Scientist: How does this 65-residue minibinder sit on its target, an anti-sigma factor antagonist from Chlamydiota?

Target: MTLNVKVEEKAEKTILHLEGRLDAISAPTLDQKLMDLMRQKRKKILLDFSQVDYLSSAGMRLLLSFTKQLKHQEGRLTSYAMNEEVLEIIRMAGFDRILNIFSNEEDAFKSSSD

Starting design: MSEEEERARRFIEALHRAAEELRAQGLTDDEILDALFDKGMAFVEESGSPAATEAFREFVEEWLE

The two are predicted to dock like this:
């Protein structure tokens, strides 16, 4: 099981296009990408979930952790285009109130501006 | 207080006590959440109640601050 991550730089923002499953096996891959971006002082990061078909508790913990880390560094982690199965997992735990989630890239991109 | 609310409170108190013990053993906050997150999610899923969901969300928020 794999997660493919494609990086797109757009002005001061970085978009990570995710494809596959975000679970305990693949979460370290995304973790490393996010840590690398933070070392490069990239603080406004968007996650494209349009091609993600599964989210585990390990993936959710990763999202929560980096949401807090980036907020503490005056940045932002924003996610968009999650399907209903992924959203259901997040809503079940009540974390939709903590995670910055939008239905599409345009709204996510606007919310991470200044 | 409902039986649902009381069960959620007891569960969250147990999570906090476990977290304190793990910290005393030298684990970081990230390691502690890693150890306890799946149990909290299982409780929320089995309970299916708003009280369980809210209690666990608050636990996670405290440990991520």
């Amino acid at each position: 099981m794999t997660l493919n991550v494609k990086v797109e730089e757009k002005a001061e923002k970085t978009i990570l296009h995710l494809e596959g499953r975000l679970d305990a096996i693949s979460a370290p891959t995304l973790d490393q990408k996010l840590m690398d971006l933070m070392r490069q002082k990239r603080k406004k990061i968007l996650l494209d979930f349009s091609q993600v078909d599964y989210l585990s508790s390990a993936g959710m913990r990763l999202l929560l952790s980096f949401t807090k880390q980036l907020k503490h560094q005056e940045g932002r982690l924003t996610s968009y285009a999650m399907n209903e199965e992924v959203l259901e997992i997040i809503r079940m735990a009540g974390f939709d109130r903590i995670l910055n989630i939008f239905s599409n890239e345009e709204d996510a991109f606007k919310s991470s501006s200044d | 207080m409902s039986e649902e609310e009381e069960r959620a409170r007891r569960f969250i108190e147990a999570l906090h006590r476990a977290a304190e013990e793990l910290r005393a053993q030298g684990l970081t906050d990230d390691e502690i959440l890693d150890a306890l997150f799946d149990k909290g999610m299982a409780f929320v899923e089995e309970s299916g109640s708003p009280a369980a969901t809210e209690a666990f969300r608050e636990f996670v928020e405290e440990w991520l601050e």

Colleague: Every structure and binding outcome here is computed, and none is measured. The binder's second and third helices lie against a mostly helical surface. Binder F37 rests on target S57, M60, R61, L64 and F95, while binder F56 and V60 also meet that F95. Binder D34 forms a salt bridge with target R61.

Scientist: Binder L33, in helix 2, only grazes target R61. Real talk, is L33F bad news for predicted binding?

Colleague: No, good news: predicted binding rises sharply. The ring packs against target R61, probably reaching the long arginine side chain better than leucine does. Binder D30 also gains a salt bridge to target K68. This variant becomes the incumbent, the best so far and the base for the next swap.

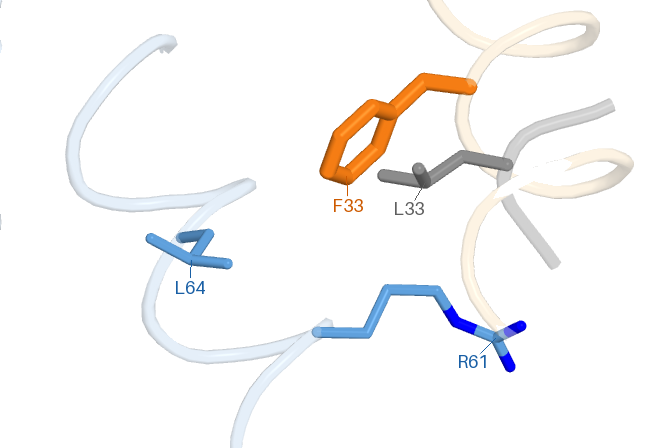
L33F beside target R61 and L64, with the old side chain gray, the new one orange and target residues blue. In every panel, a dashed line is a polar contact in that particular model; the description keeps to bonds found in a majority of the models.

Scientist: Binder D29 just brushes target K68. Relative to the incumbent, would D29F be expected to raise or lower binding?

Colleague: Lower it, most likely by a lot. The ring finds no stable contact. Losing a negative charge near that lysine may hurt, but the contacts don't explain so large a predicted drop.

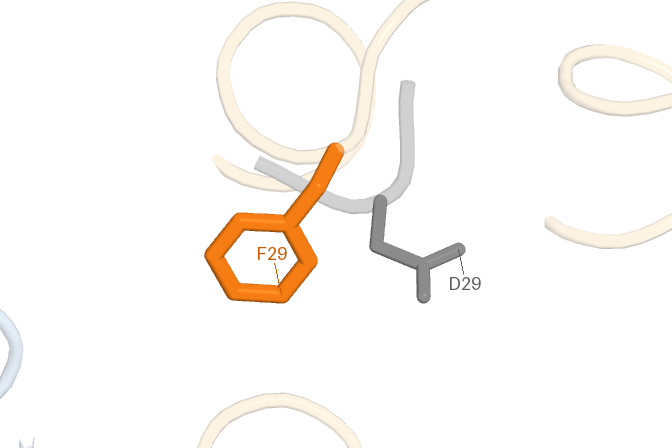
D29F, with the old binder laid onto the new pose and no target residue close enough to draw.

Scientist: Binder F37 lies against target S57, R61, L64 and F95. After F37N, does modelled binding go down?

Colleague: Yes, it is predicted to fall steeply, and the binder has no reliable placement. A small polar amide presumably cannot replace a ring against that greasy patch.

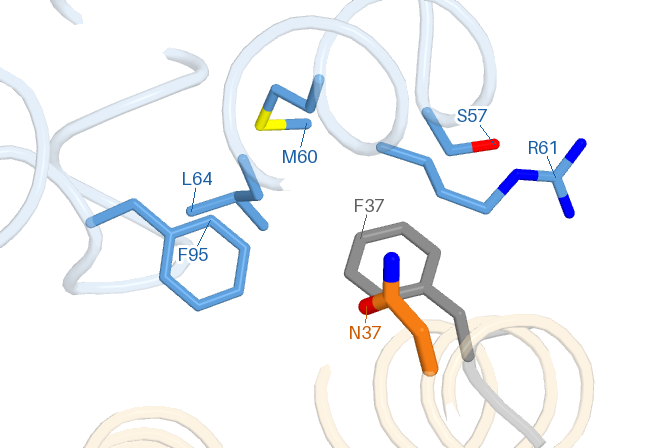
F37N laid onto the earlier design's pose, near target S57, M60, R61, L64 and F95.

Scientist: Characterise F37V, which puts valine in place of that ring with its four partners.

Colleague: Severely impaired binding, as modelled. Valine keeps only target R61, and binder M41 loses target A93 and F95. New contacts at binder positions 29, 30 and 33 don't compensate. Being hydrophobic is apparently not enough.

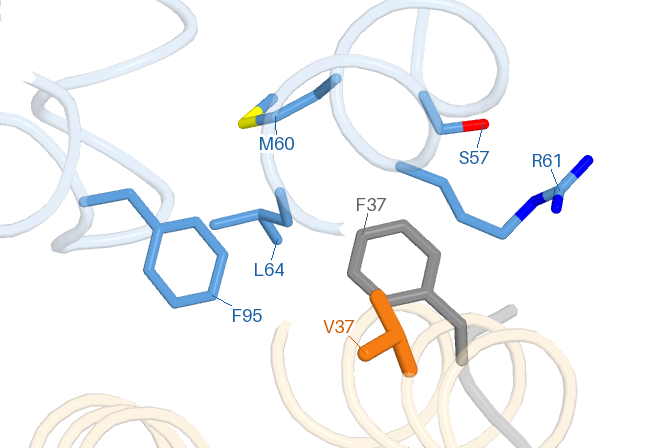
F37V amid target S57, M60, R61, L64 and F95.

Scientist: Binder F33 leans on target R61. Is F33S bad news?

Colleague: Yes, predicted binding suffers badly, and the pose becomes uncertain. Serine probably offers too little surface to cover the arginine.

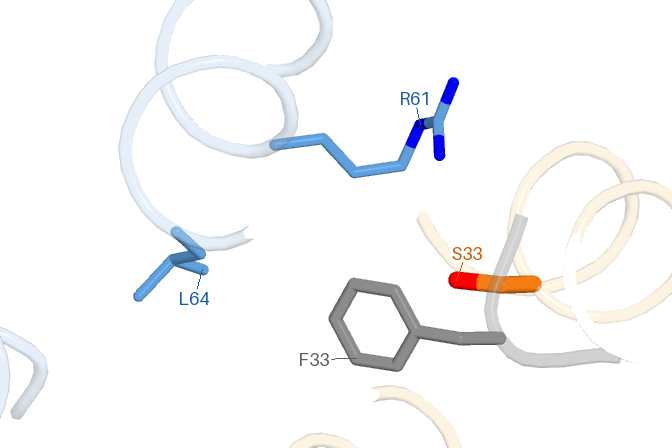
F33S next to target R61 and L64.

Scientist: In helix 3, binder R57 touches target G94 and I98, close to the like charge of target R97. Would R57H be predicted to raise or lower binding?

Colleague: Lower it, most likely. Histidine keeps both contacts, adds target F95 and hydrogen-bonds to the backbone of target G94. It should also ease the repulsion, so the contacts leave this predicted loss unexplained.

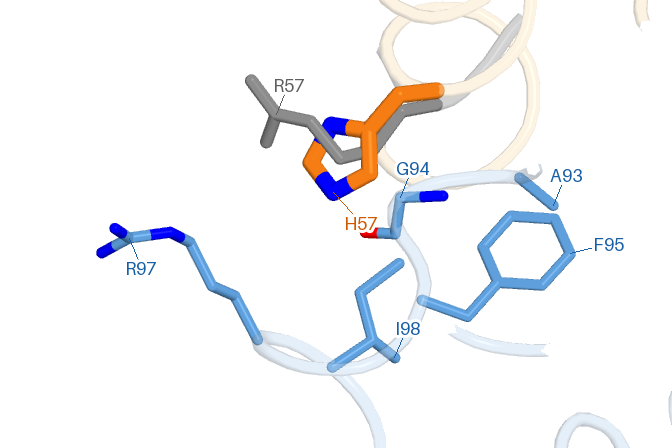
R57H with target A93, G94, F95, R97 and I98.

Scientist: Binder E61 rests on target I98. After E61D, does computed binding go down?

Colleague: Yes, the prediction goes down. Aspartate hardly reaches target I98, and binder R57 loses that contact too. The charge is the same, so glutamate's extra carbon probably supplies useful packing.

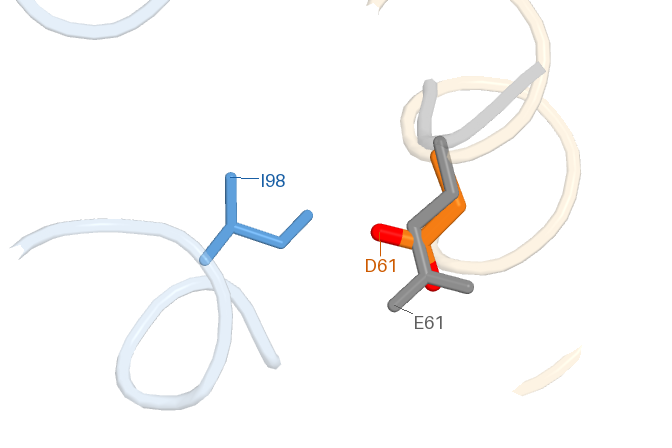
E61D beside target I98.

Scientist: Back to binder F37, against target S57, R61, L64 and F95. Characterise F37E.

Colleague: Greatly impaired predicted binding, with no dependable pose. An acid might pair with target R61, but burying charge against leucine and phenylalanine is likely costly, on top of losing the ring.

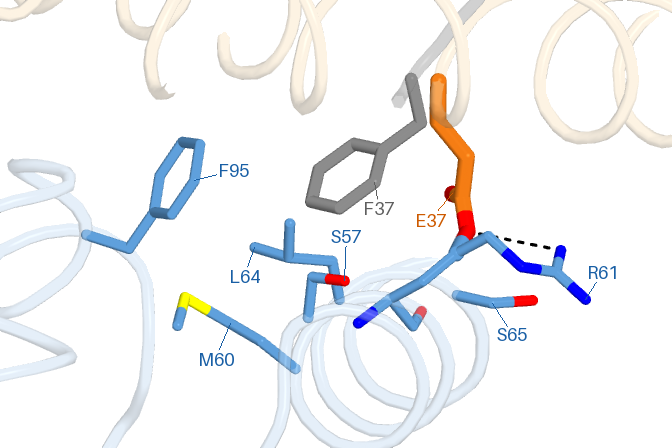
F37E among target S57, M60, R61, L64, S65 and F95.

Scientist: Binder W63 lies across target L64, S65 and K68, with a backbone hydrogen bond to that lysine. Is W63S bad news?

Colleague: Yes, modelled binding suffers heavily. Only the backbone bond survives at that position, and binder D30 loses its salt bridge to target K68. Tryptophan's broad surface appears to hold this end of the interface together.

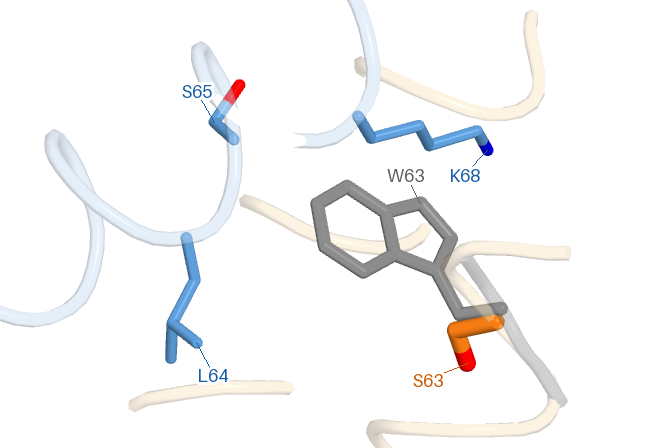
W63S facing target L64, S65 and K68.

Scientist: Would F37H be expected to raise or lower binding, with a different ring where phenylalanine meets target S57, R61, L64 and F95?

Colleague: Lower it substantially, the predictions suggest. Histidine retains only target R61, and binder F33 reaching target L64 doesn't make up for it. This smaller, more polar ring seems a poor match for the hydrophobic side chains.

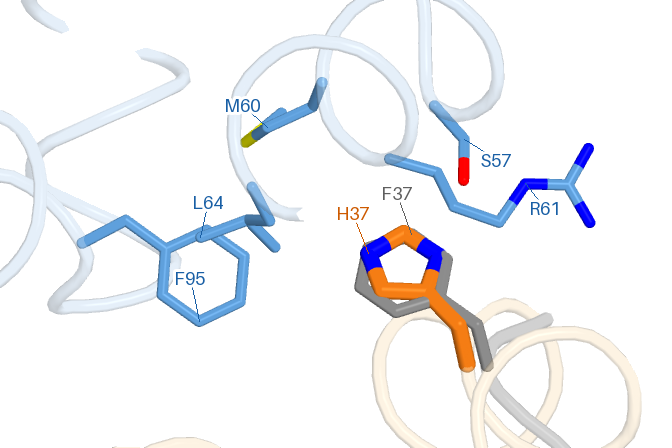
F37H near target S57, M60, R61, L64 and F95.

Scientist: With F37S replacing the ring that makes those four contacts, does modelled binding go down?

Colleague: Yes, far down in the prediction, and no convincing pose emerges. Serine would presumably leave most of the ring's space empty.

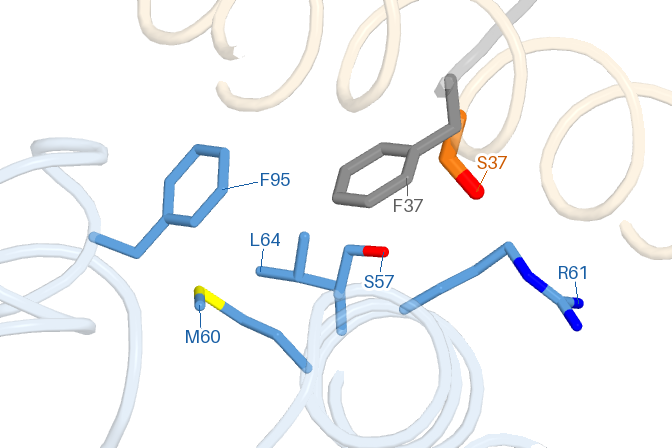
F37S with target S57, M60, R61, L64 and F95.

Scientist: Characterise F37I, a sizeable aliphatic residue in place of the ring on that same patch.

Colleague: Strongly impaired binding is expected, again without a trustworthy placement. Isoleucine is greasy but branched near the backbone. Taken together, the swaps here suggest the site needs a large, flat, nonpolar side chain.

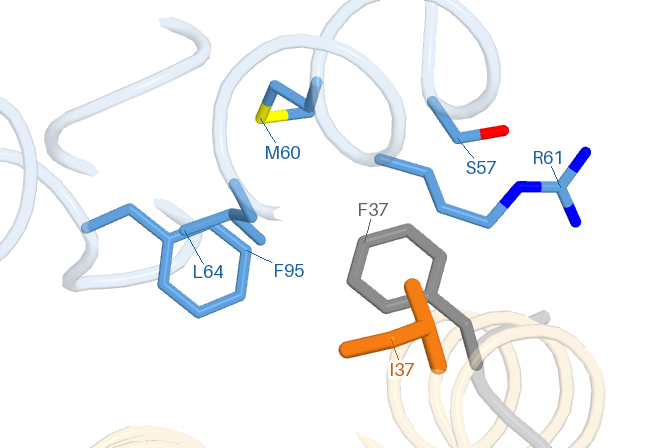
F37I laid onto the earlier design's pose, by target S57, M60, R61, L64 and F95.

Scientist: Binder E65, at the chain's end, skims target H72. Is E65K bad news?

Colleague: No, it's neutral news: predicted binding is about the same, and the incumbent stays. The new residue makes a backbone hydrogen bond to target H72, which needs no particular side chain.

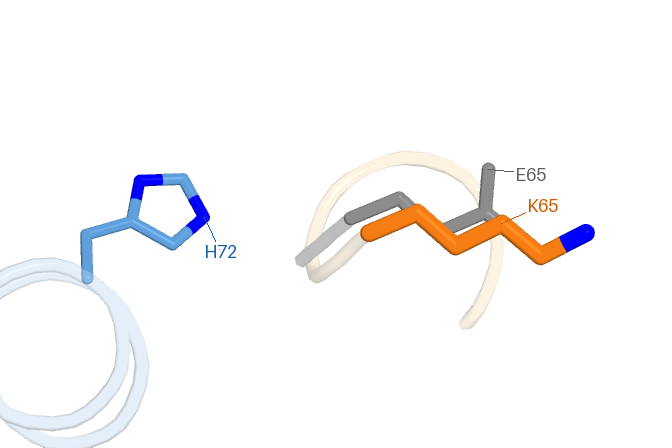
E65K next to target H72.

Scientist: Binder L64 packs against target K68 and I98, with a backbone hydrogen bond to target H72. Would L64I be predicted to raise or lower binding?

Colleague: Raise it, most likely, making this the new incumbent. Isoleucine keeps target K68 and H72 but loses I98, while binder E54 gains a salt bridge to target R97. A small shift of helix 3 may be responsible, since the local contacts show no obvious gain.

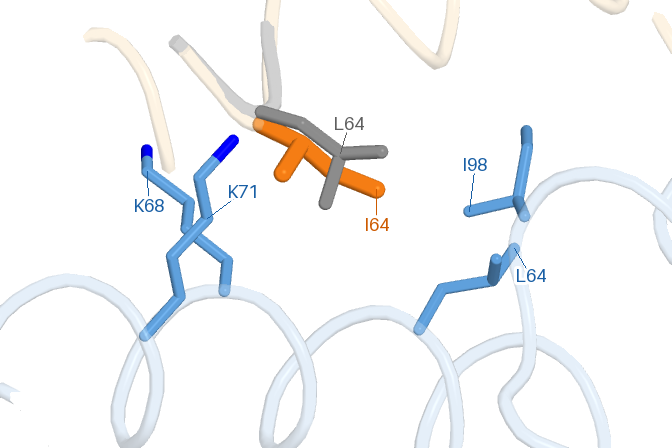
L64I among target L64, K68, K71 and I98.

Scientist: Binder E65 now has a backbone hydrogen bond to target H72. After E65K on this incumbent, does computed binding go down?

Colleague: No, it is predicted to stay about level, and the swap isn't kept. Lysine only brushes target K71 and H72. Neither the terminal side chain's charge nor that bond seems to matter much.

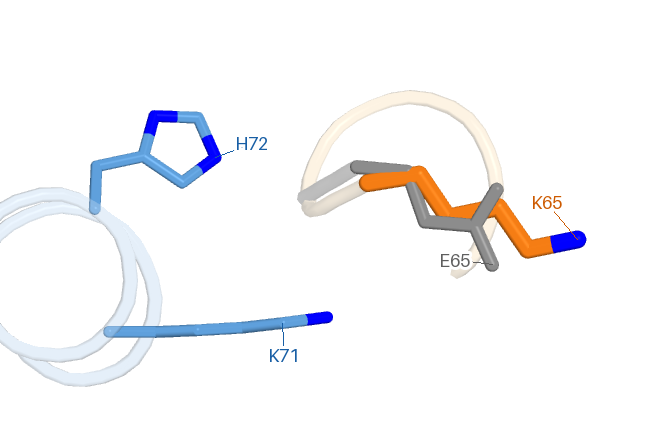
E65K beside target K71 and H72.

Scientist: Binder D30 forms a salt bridge with target K68. Characterise D30N.

Colleague: Badly impaired binding, as computed. The bridge goes, and asparagine scarcely touches target Q69. Binder M41, R57 and W63 each lose a contact too. The short amide may simply fail to find a good replacement partner.

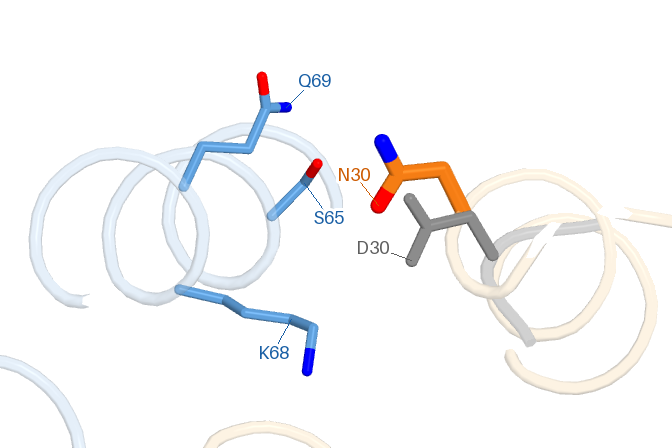
D30N near target S65, K68 and Q69.

Scientist: Is D30Q bad news, given that same bridge from aspartate to target K68?

Colleague: No, good news: predicted binding rises, and this becomes the incumbent. Glutamine hydrogen-bonds to target S65, and binder F33 gains target L64, though binder T53 and W63 each drop a contact. So the charge seems dispensable, and one carbon more than asparagine probably lets the amide reach the serine.

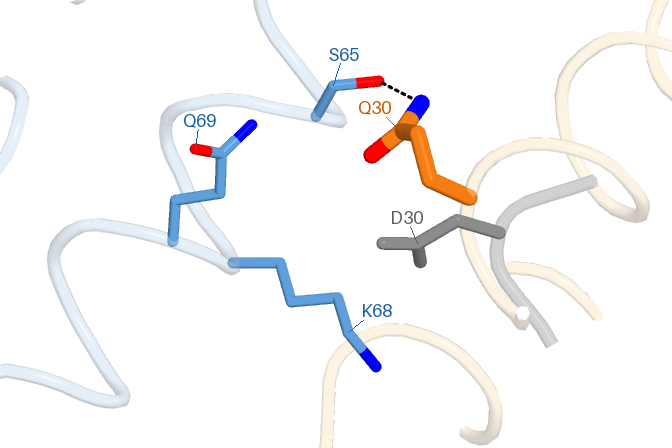
D30Q with target S65, K68 and Q69.

Scientist: Binder A14, in helix 1, has no lasting contact with the target. Would A14E be expected to raise or lower binding?

Colleague: Neither; it is predicted to leave binding about unchanged, so the incumbent stands. Glutamate makes no stable contact either, presumably because this position lies outside the interface.

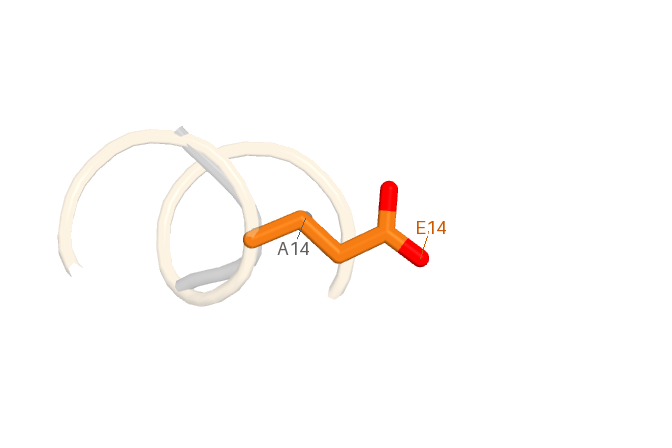
A14E, with no target residue close enough to draw.

Scientist: Binder F33 now covers target R61 and L64. After the reversion F33L, does modelled binding go down?

Colleague: Yes, steeply in the prediction. Leucine loses target L64 and hardly meets R61, and a new salt bridge from binder D38 to that arginine doesn't rescue it. The ring's breadth apparently still matters alongside the other swaps.

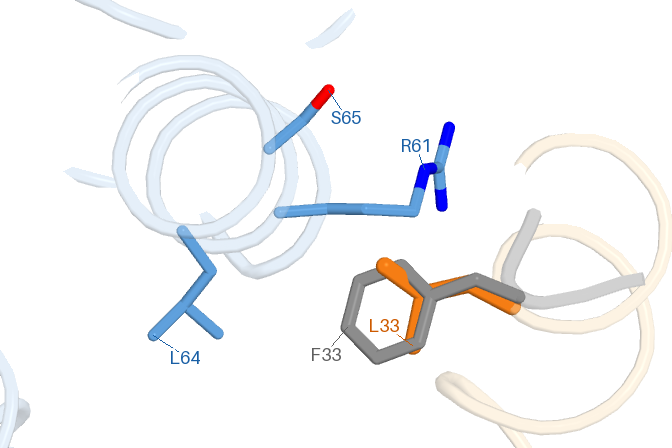
F33L beside target R61, L64 and S65.

Scientist: Which design comes out best overall?

Colleague: The one carrying L33F+L64I+D30Q. It is predicted to bind far better than the start, with a confidently modelled interface.

Final design: MSEEEERARRFIEALHRAAEELRAQGLTDQEIFDALFDKGMAFVEESGSPAATEAFREFVEEWIE

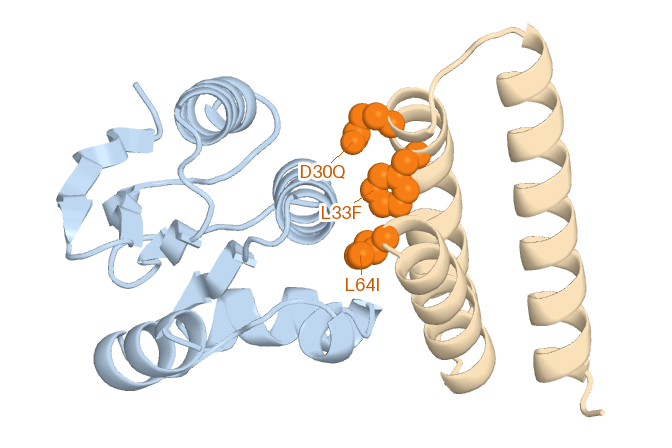
The whole final complex, with the target pale blue, the binder pale orange and side chains that differ from the start as orange spheres.

Scientist: So what does this target want from a binder?

Colleague: The predictions favor three large aromatics on the binder: F37 against target S57, R61, L64 and F95; F33 over target R61 and L64; and W63 along target S65 and K68. Binder M41, F56 and V60 add packing on target F95, and binder D34 and E54 pair with target R61 and R97, though no variant swaps those residues.

Around that core, they favor side chains with reach: glutamine at binder position 30 for target S65, and arginine at 57 and glutamate at 61 for target I98. Isoleucine is preferred to leucine at binder position 64, while positions 14 and 65 tolerate the charge changes tried. The predictions argue against shrinking the aromatics or making them polar, shortening the side chains at 57 and 61, or putting asparagine at 30 or phenylalanine at 29.